# Side-chain swaps in an antibody Fv against a Thoeris anti-defense 2-like protein

The target is a bacterial Thoeris anti-defense 2-like domain-containing protein.

Target sequence: MNFGQAIEALKDGKKVARNGWNGKGMWLKLIPSGNAMFKGYHMKDCIGMKTANNLMQPGWLASQIEMLAEDWEIVD

Starting Fv, numbered sequentially along each chain: VH: QVQLVQSGAEVKKPGASVKVSCKAFGYTFTDYYIHWVRQAPGQGLEWVGWINTEDGRTRYAQKFQGRVTMTRDTSISTAYMELSRLRSDDTAVYYCARGLLGYHDVFESWGQGTMVTVSS VL: DIQMTQSPSSVSASVGDRVTIACQASQYIDNHLNWYQQRPGKAPQLLIYKASNLQSGVPSRFSGSGSGTDFTLTINSLQPEDFATYYCQQGFLSPFTFGGGTKLEIK

The predicted pose of the binder on its target:
């Protein structure tokens, strides 16, 4: 699927990855803010990446290559 | 063991609103999304939307956007669907359904259904 | 929106028969296809998820196959309790749309 479809899947609470990322244990997920506050500021939703080192990194940054990719898939 | 129990049948006039409840038993309510699906008499199934019971986020099918509101009360493990500005073609059985663990697009458990009749 | 087309809309069969129900998606949905059984006056019940996984408690005479756009539910050796309406549903992208249903009737 393309990146737009991957974003819609993220909004549906699904995990997504580029082909080959899942074999390395890497995928994206939407992290809801849940109305959380940090020092008086409302937090916003972000996309996090589960890294190959088994950590959740909030604030994933899409590259142009990733935005134009068509090999996005839903991960179970 | 898992059970979803819905509120009773409703009869409404066009232009009114209806609020259907879905009480969950036998599992941790906040671990699963609740979906709402309707079925008009003699017709097929139509997805209305989902609510994330943990944080209250929702997503609705476009045809219901602006008329449907889904909420939950985690203290009593209950989900709600409110549909406003009712029309005769909103006459249907409304089901709540729970996702499968890890696959919240898979409707594993269903409530008994709530008949909503909209007539002049 | 992803449209789901089921065929046939109804089928008559006898106890012991093998029945095949088809479901086609209007676009690629990988294996995100679920099957439900609905008996008259009852809520739907999950049979098959993710195209081919049998839900717990569902008899092994039910099976699912397919990927991409074309999917099949097969019931081997029909039993009296299998006469119901069957729905496919895609879980790929919301709205999570259903097929029109297939009514399985006793011959």
């Amino acid at each position: 699927m393309n990146f737009g479809q991957a974003i819609e899947a993220l909004k549906d609470g699904k995990k997504v990855a580029r082909n080959g990322w899942n074999g390395k244990g890497m995928w994206l997920k939407l992290i809801p803010s849940g109305n959380a506050m940090f020092k008086g500021y409302h937090m916003k939703d972000c996309i996090g990446m589960k890294t190959a080192n088994n950590l959740m990194q909030p604030g994933w940054l899409a590259s142009q290559i990733e935005m134009l990719a068509e090999d996005w898939e839903i991960v179970d | 063991q898992v059970q979803l129990v819905q509120s009773g049948a409703e009869v409404k006039k066009p232009g009114a609103s209806v609020k259907v409840s879905c009480k969950a038993f036998g599992y941790t309510f906040t671990d699963y999304y609740i979906h709402w699906v309707r079925q008009a008499p003699g017709q097929g199934l139509e997805w209305v939307g989902w609510i994330n019971t943990e944080d209250g986020r929702t997503r609705y099918a476009q045809k219901f956007q602006g008329r449907v509101t889904m909420t939950r009360d985690t203290s009593i493990s209950t989900a709600y669907m409110e549909l406003s500005r009712l029309r005769s073609d909103d006459t249907a059985v409304y089901y709540c359904a729970r996702g499968l663990l890890g696959y919240h697009d898979v409707f594993e458990s269903w409530g008994q259904g709530t008949m909503v009749t909209v007539s002049s | 929106d992803i449209q789901m087309t089921q065929s046939p809309s109804s089928v008559s069969a006898s106890v012991g028969d093998r029945v095949t129900i088809a479901c086609q998606a209007s676009q690629y949905i990988d294996n995100h296809l679920n099957w439900y059984q609905q008996r008259p006056g009852k809520a739907p019940q999950l049979l098959i998820y993710k195209a081919s996984n049998l839900q717990s408690g569902v008899p092994s005479r039910f099976s699912g196959s397919g990927s991409g756009t074309d999917f099949t539910l097969t019931i081997n050796s029909l039993q009296p309790e299998d006469f119901a309406t069957y729905y496919c549903q895609q879980g790929f992208l919301s709205p999570f749309t259903f097929g029109g249903g297939t009514k399985l009737e006793i011959k």

Every structure and every verdict on binding here comes from computation, with nothing measured in a laboratory.

## The contacts around target Met1 and Pro32

Q: What comes of heavy-chain p.Tyr33Arg + light-chain p.Phe92Tyr? Tyr33 grazes target Asp12 and Gly13, while Phe92 rests on target Met1 and Ile74 and hydrogen-bonds through its backbone to target Lys14.

A: The prediction hardly moves, so the starting design remains the incumbent, the best so far. Arg33 hydrogen-bonds to the target's Asp12 backbone and Tyr92 preserves the old contacts, but heavy-chain Tyr103 leaves target Asp76, perhaps offsetting the new bond.

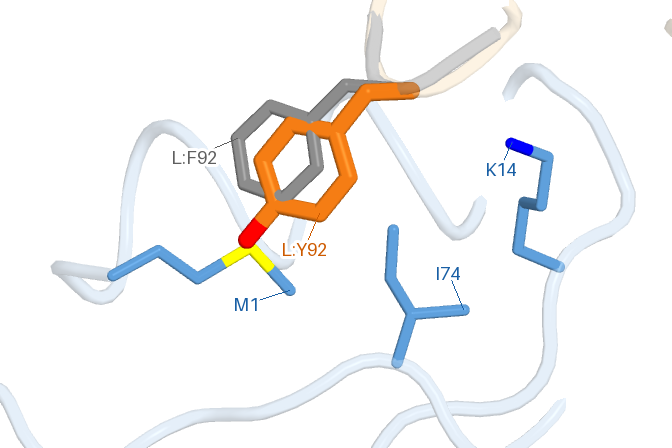
Light-chain p.Phe92Tyr, with the old side chain gray, the new one orange, and target Met1, Lys14 and Ile74 blue. Dashes in these pictures mark polar contacts in a single prediction; some don't hold up in repeat predictions, and the text doesn't count them.

Q: And if the same two residues are swapped as heavy-chain p.Tyr33His + light-chain p.Phe92Leu?

A: Predicted binding stays about level. His33 only skims target Asp12. Leu92 keeps target Met1 and the backbone bond but loses Ile74, while heavy-chain Asp55 settles against target Pro32, which may compensate.

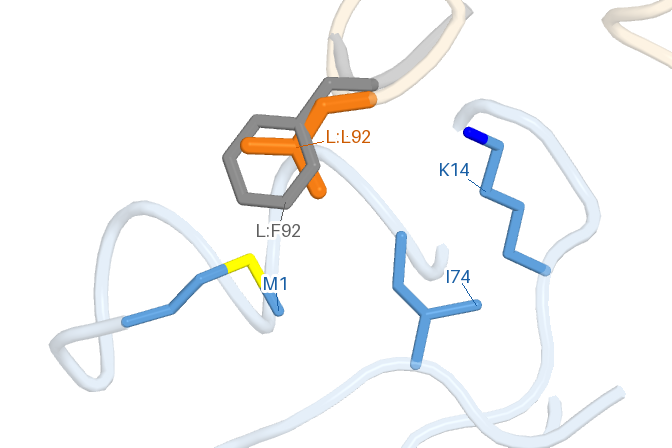
Light-chain p.Phe92Leu beside target Met1, Lys14 and Ile74.

Q: How does heavy-chain p.Asp55Arg fare? This CDR-H2 aspartate just brushes Pro32 in a target loop.

A: It roughly ties with the incumbent and is not kept. Arg55 lies against target Pro32 and Gly34, and heavy-chain Arg57 gains contact with target Lys11 and Leu30. Light-chain Lys50, however, loses its salt bridge to target Asp76, possibly cancelling the benefit.

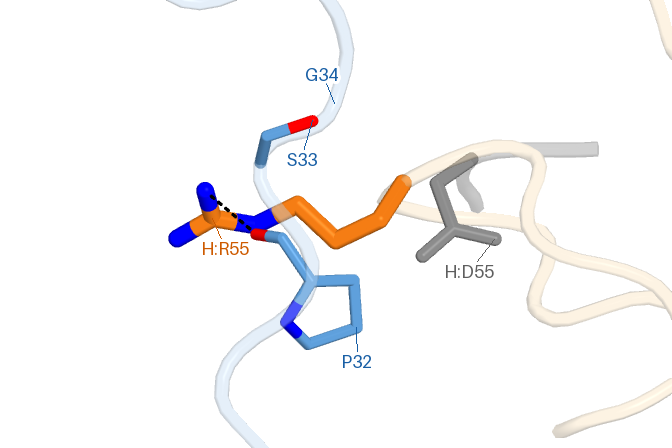
Heavy-chain p.Asp55Arg with target Pro32, Ser33 and Gly34.

Q: What about light-chain p.Phe92Ala + p.Leu93Tyr? Phe92 covers target Met1 and Ile74, and Leu93 lies along Gln5, Glu8 and Ala9 of a target helix.

A: The predicted loss is large. The mutant cannot be placed reliably on the target, so its contacts are unknown. Alanine removes nonpolar surface and tyrosine may crowd the helix, and either could be responsible.

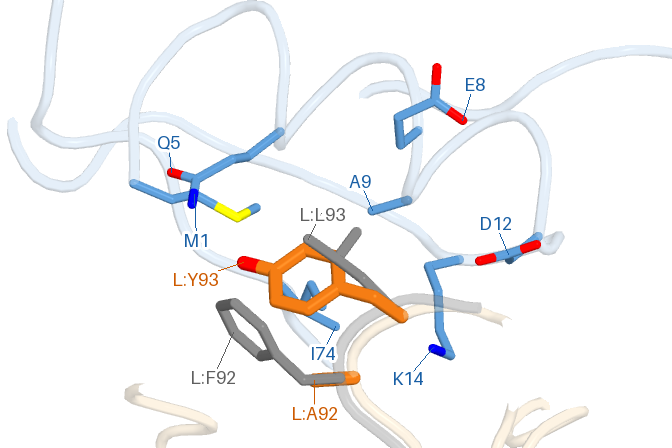
Light-chain p.Phe92Ala + p.Leu93Tyr with target Met1, Gln5, Glu8, Ala9 and Ile74.

Q: What happens with heavy-chain p.Tyr32His + p.Asp55His? Tyr32 has no lasting contact with the target, and Asp55 only grazes target Pro32.

A: A predicted gain makes this mutant the incumbent, and both swaps carry forward. His32 also lacks steady contact, while His55 meets target Pro32 and Gly34 and heavy-chain Arg57 comes off Pro32. A flat ring against proline is a plausible cause, since arginine reaches the same residues without a gain, but neither swap is tested alone.

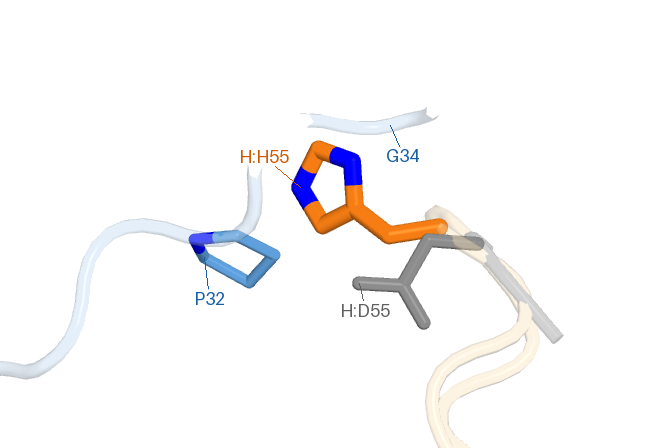
Heavy-chain p.Asp55His beside target Pro32 and Gly34.

## The surface around target Asp12, Lys14 and Ile74

Q: What does light-chain p.Phe92Leu do by itself? The phenylalanine ring still sits on target Met1 and Ile74, its backbone bonded to target Lys14.

A: It brings a predicted loss. Leu92 retains those contacts, but light-chain Lys50 now lies near target Lys14, another positive charge. Repulsion or thinner packing may contribute. The same swap is tolerated in the starting design alongside heavy-chain p.Tyr33His, so its cost seems to depend on context.

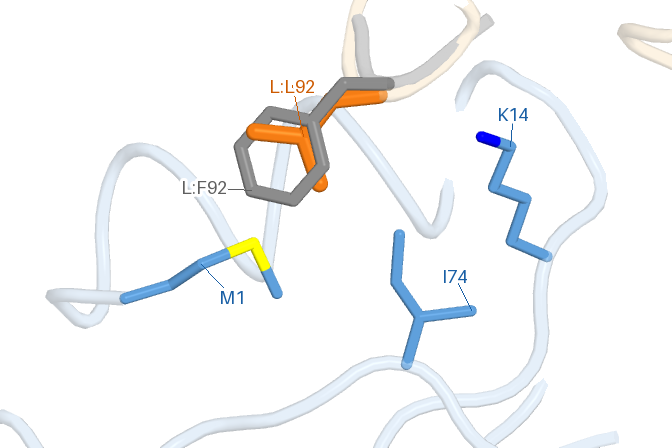
Light-chain p.Phe92Leu with target Met1, Lys14 and Ile74.

Q: What follows from heavy-chain p.Asp105Lys? In the incumbent, this CDR-H3 aspartate lies against target Lys14 and forms a salt bridge with it.

A: A large predicted loss follows, with no dependable model of the complex. The swap would point one positive side chain at another, probably turning attraction into repulsion.

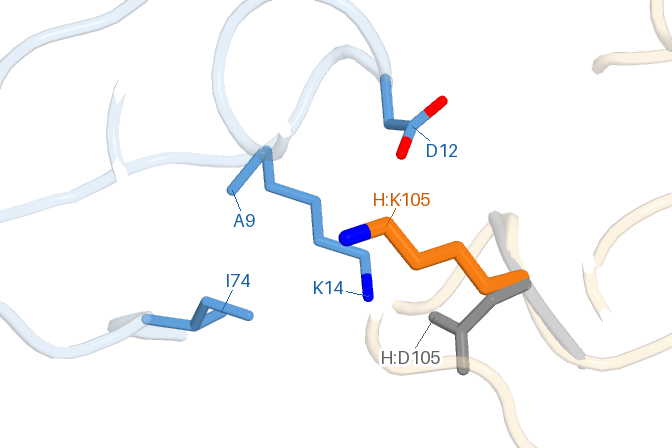
Heavy-chain p.Asp105Lys, overlaid on the incumbent's pose, with target Ala9, Asp12, Lys14 and Ile74.

Q: How does light-chain p.His32Leu + p.Phe92Ile compare? Both original rings press on Ile74 in a target strand, and Phe92 also meets target Met1 and Lys14.

A: This is a steep predicted loss, and the Fv finds no convincing position. Branched aliphatic side chains may fit around target Ile74 less well than flat rings, although each swap's share is unknown.

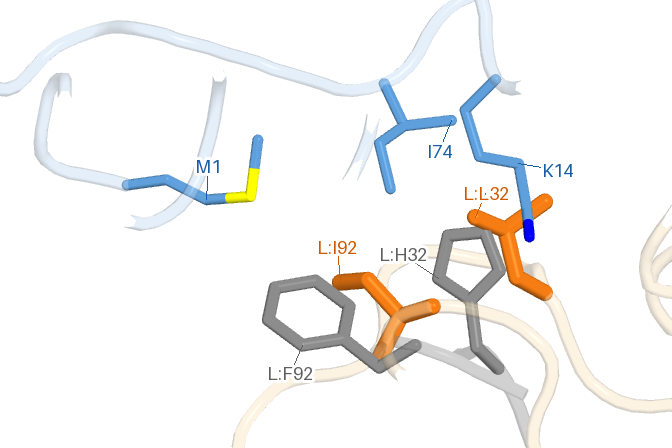
Light-chain p.His32Leu + p.Phe92Ile near target Met1, Lys14 and Ile74.

Q: What is the effect of light-chain p.Ser94Gly + p.Phe96His? Ser94 hydrogen-bonds to target Asp12 through both backbone and side chain, and Phe96 leans on the same residue.

A: Predicted binding falls sharply, leaving no trustworthy contacts to inspect. Glycine removes a hydroxyl and may loosen CDR-L3, while histidine is smaller and more polar than phenylalanine. Together they probably disturb the pocket for target Asp12.

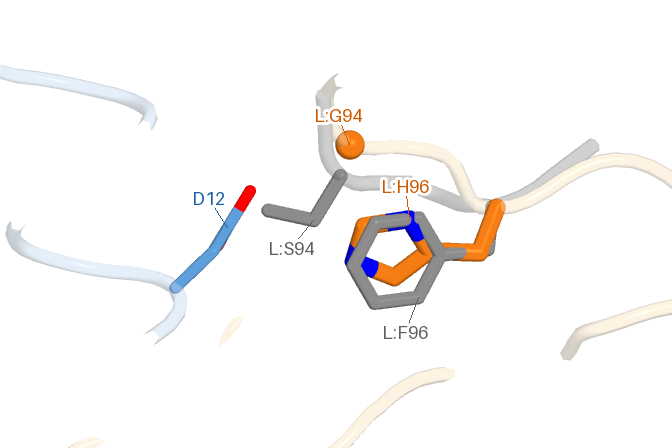
Light-chain p.Ser94Gly + p.Phe96His around target Asp12.

Q: Where does heavy-chain p.Gly99Asp + light-chain p.His32Tyr land? Gly99 makes no consistent target contact, and light-chain His32 touches target Ile74.

A: It lands far below the incumbent, a large predicted loss with the binding geometry unresolved. A side chain in place of glycine could distort CDR-H3, or tyrosine could be too bulky beside target Ile74.

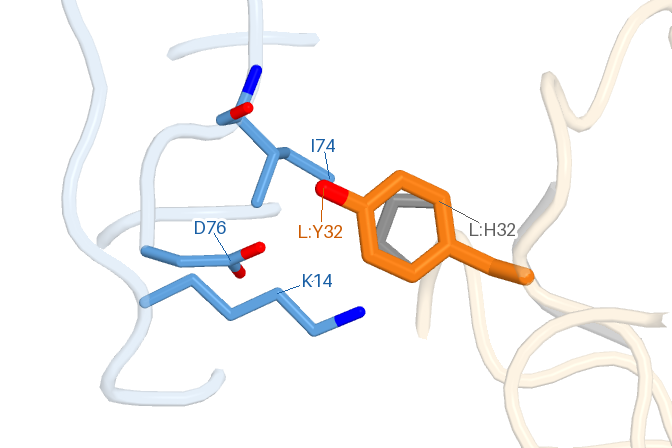
Light-chain p.His32Tyr, overlaid on the incumbent's pose, with target Lys14, Ile74 and Asp76.

Q: What about heavy-chain p.Tyr33Phe? The tyrosine makes only glancing contact with target Asp12 and Gly13.

A: The prediction is essentially unchanged, and the incumbent stands. Phe33 still brushes target Asp12, so the hydroxyl appears to add little.

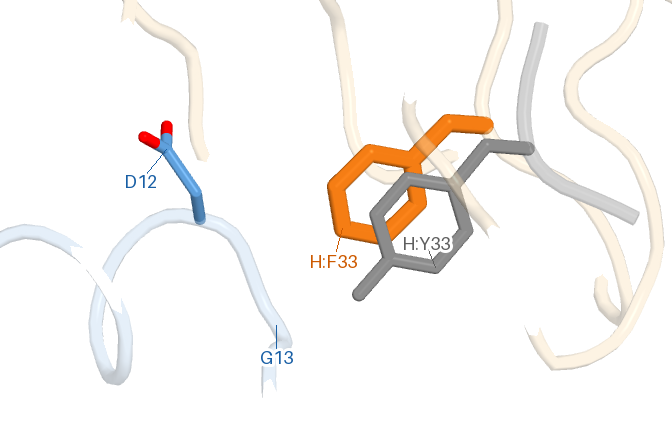
Heavy-chain p.Tyr33Phe near target Asp12 and Gly13.

Q: How does heavy-chain p.Arg59Ser + light-chain p.Phe96Tyr turn out? Arg59 forms salt bridges with target Glu8 and Asp12, hydrogen-bonds to the Glu8 backbone and lies against target Lys11. Phe96 touches target Asp12.

A: The mutant suffers a heavy predicted loss, and its placement is uncertain. Serine has neither the charge nor the length to bridge those acidic residues, a likely cause, though the added hydroxyl on Tyr96 may also interfere.

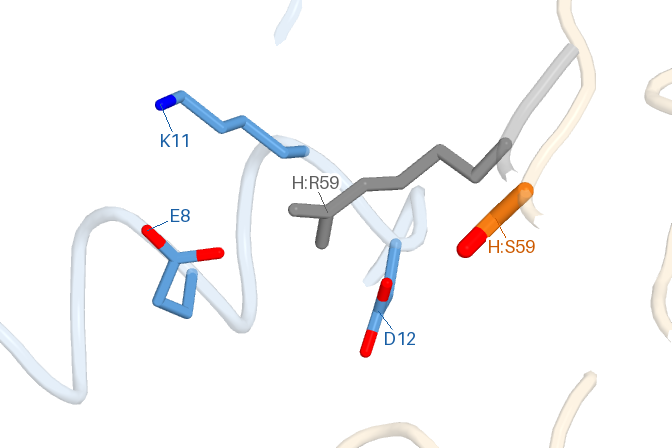
Heavy-chain p.Arg59Ser facing target Glu8, Lys11 and Asp12.

## CDR-H2 and the target's Pro32 loop

Q: What does heavy-chain p.His55Tyr do? The histidine rests against target Pro32 and Gly34.

A: It yields a predicted gain and becomes the incumbent. Tyr55 touches the same residues, so the contacts alone do not explain the difference. Its larger ring may cover the proline and the exposed glycine backbone more fully.

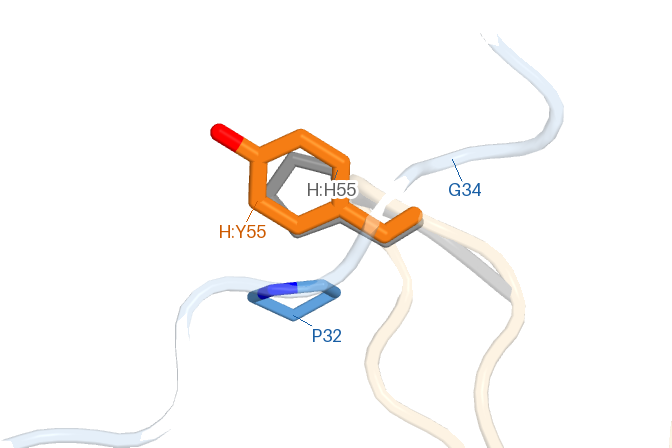
Heavy-chain p.His55Tyr beside target Pro32 and Gly34.

Q: What comes of heavy-chain p.Asn52Ile + p.Tyr55Leu? Asn52 skims target Pro32, and Tyr55 spans target Pro32 and Gly34.

A: The result is a large predicted loss. Ile52 has no stable target contact, and Leu55 reaches only Pro32. Heavy-chain Arg57 also loses its packing on target Lys11 and Leu30 and its bond to the Lys11 backbone, suggesting that the pair unsettles CDR-H2 more widely.

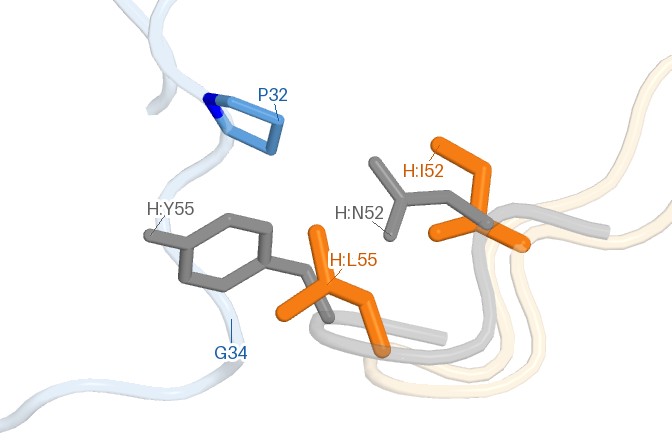
Heavy-chain p.Asn52Ile + p.Tyr55Leu with target Pro32 and Gly34.

## The binder loops flanking target Lys14

Q: How does light-chain p.Phe92Trp + p.Ser94Gly fare? Phe92 contacts target Met1, Lys14 and Ile74, and Ser94 hydrogen-bonds to target Asp12.

A: The predicted loss is severe, and no reliable complex emerges. Tryptophan may be too large here. Both mutants containing Gly94 do badly, which also casts suspicion on removing the serine, though that swap never appears alone.

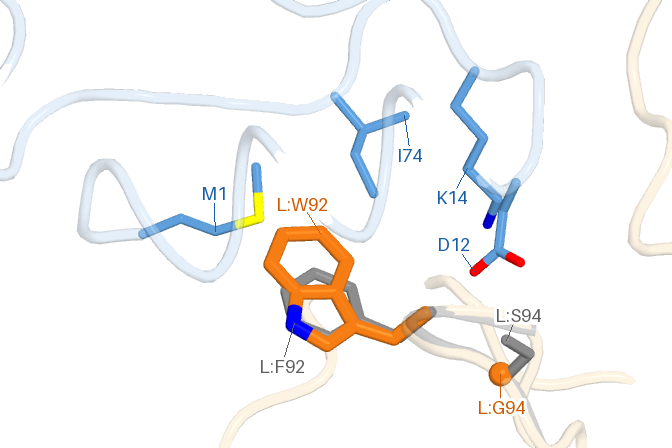
Light-chain p.Phe92Trp + p.Ser94Gly, overlaid on the incumbent's pose, with target Met1, Asp12, Lys14 and Ile74.

Q: What happens with heavy-chain p.Asp105Thr + light-chain p.Gln27Ser? Asp105 forms a salt bridge with target Lys14, and Gln27 scarcely reaches target Gln5.

A: The pair gives a predicted gain, and both swaps are kept. Thr105 lies against target Lys14 and hydrogen-bonds to it, while Ser27 makes no lasting contact. Heavy-chain Trp50 regains a hydrogen bond to target Asp12 seen in the starting design. A neutral polar partner seems sufficient for the lysine, but either swap could supply the gain.

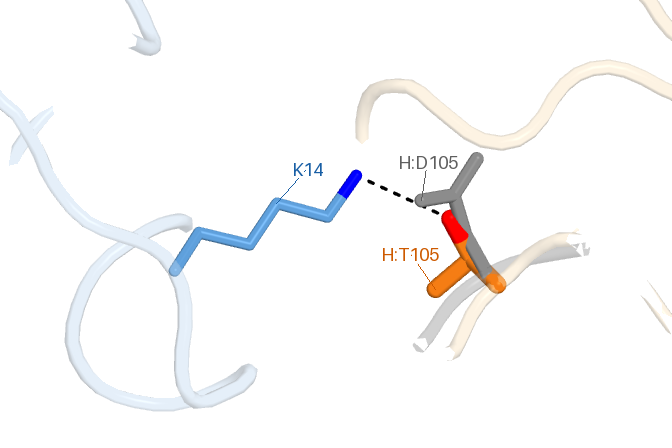
Heavy-chain p.Asp105Thr beside target Lys14.

## The whole interface

The best design overall carries heavy-chain p.Tyr32His + p.Asp55Tyr + p.Asp105Thr and light-chain p.Gln27Ser. It shows a large predicted gain over the start, with moderate confidence in the modelled interface.

Final sequence: VH: QVQLVQSGAEVKKPGASVKVSCKAFGYTFTDHYIHWVRQAPGQGLEWVGWINTEYGRTRYAQKFQGRVTMTRDTSISTAYMELSRLRSDDTAVYYCARGLLGYHTVFESWGQGTMVTVSS VL: DIQMTQSPSSVSASVGDRVTIACQASSYIDNHLNWYQQRPGKAPQLLIYKASNLQSGVPSRFSGSGSGTDFTLTINSLQPEDFATYYCQQGFLSPFTFGGGTKLEIK

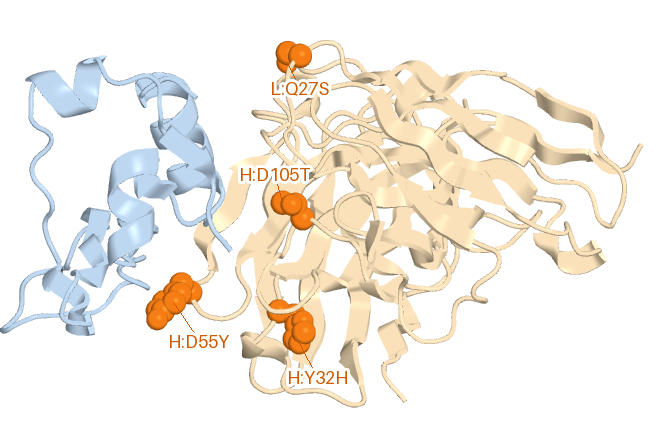
The final complex, with the target pale blue, the binder pale orange and side chains that differ from the start as orange spheres.

The predictions favor a binder that surrounds target Asp12 with hydrogen-bond donors and rings: heavy-chain Trp50, Arg59 and His104, and light-chain Ser94 and Phe96. Arg59 also offers a long, positive side chain to target Glu8, and nonpolar light-chain Leu93 lies along the same helix. Light-chain His32 and Phe92 supply medium-sized rings for target Ile74, while light-chain Lys50 pairs with target Asp76.

At target Lys14, the models favor backbone bonds from light-chain Gly91 and Phe92, plus a small polar or acidic residue at heavy-chain 105. At target Pro32 and Gly34, they prefer an aromatic residue at heavy-chain 55, with tyrosine the best tried. Nearby, heavy-chain Arg57 reaches target Lys11, Leu30, Pro32 and Asp45. Heavy-chain 33 appears tolerant.

The predictions argue against lysine at heavy-chain 105 and against trading the light-chain Phe92 ring for an aliphatic side chain. On the less certain evidence of paired swaps, they also discourage shortening heavy-chain Arg59 or light-chain Ser94, and replacing heavy-chain Asn52 or Gly99 or light-chain His32, Leu93 or Phe96.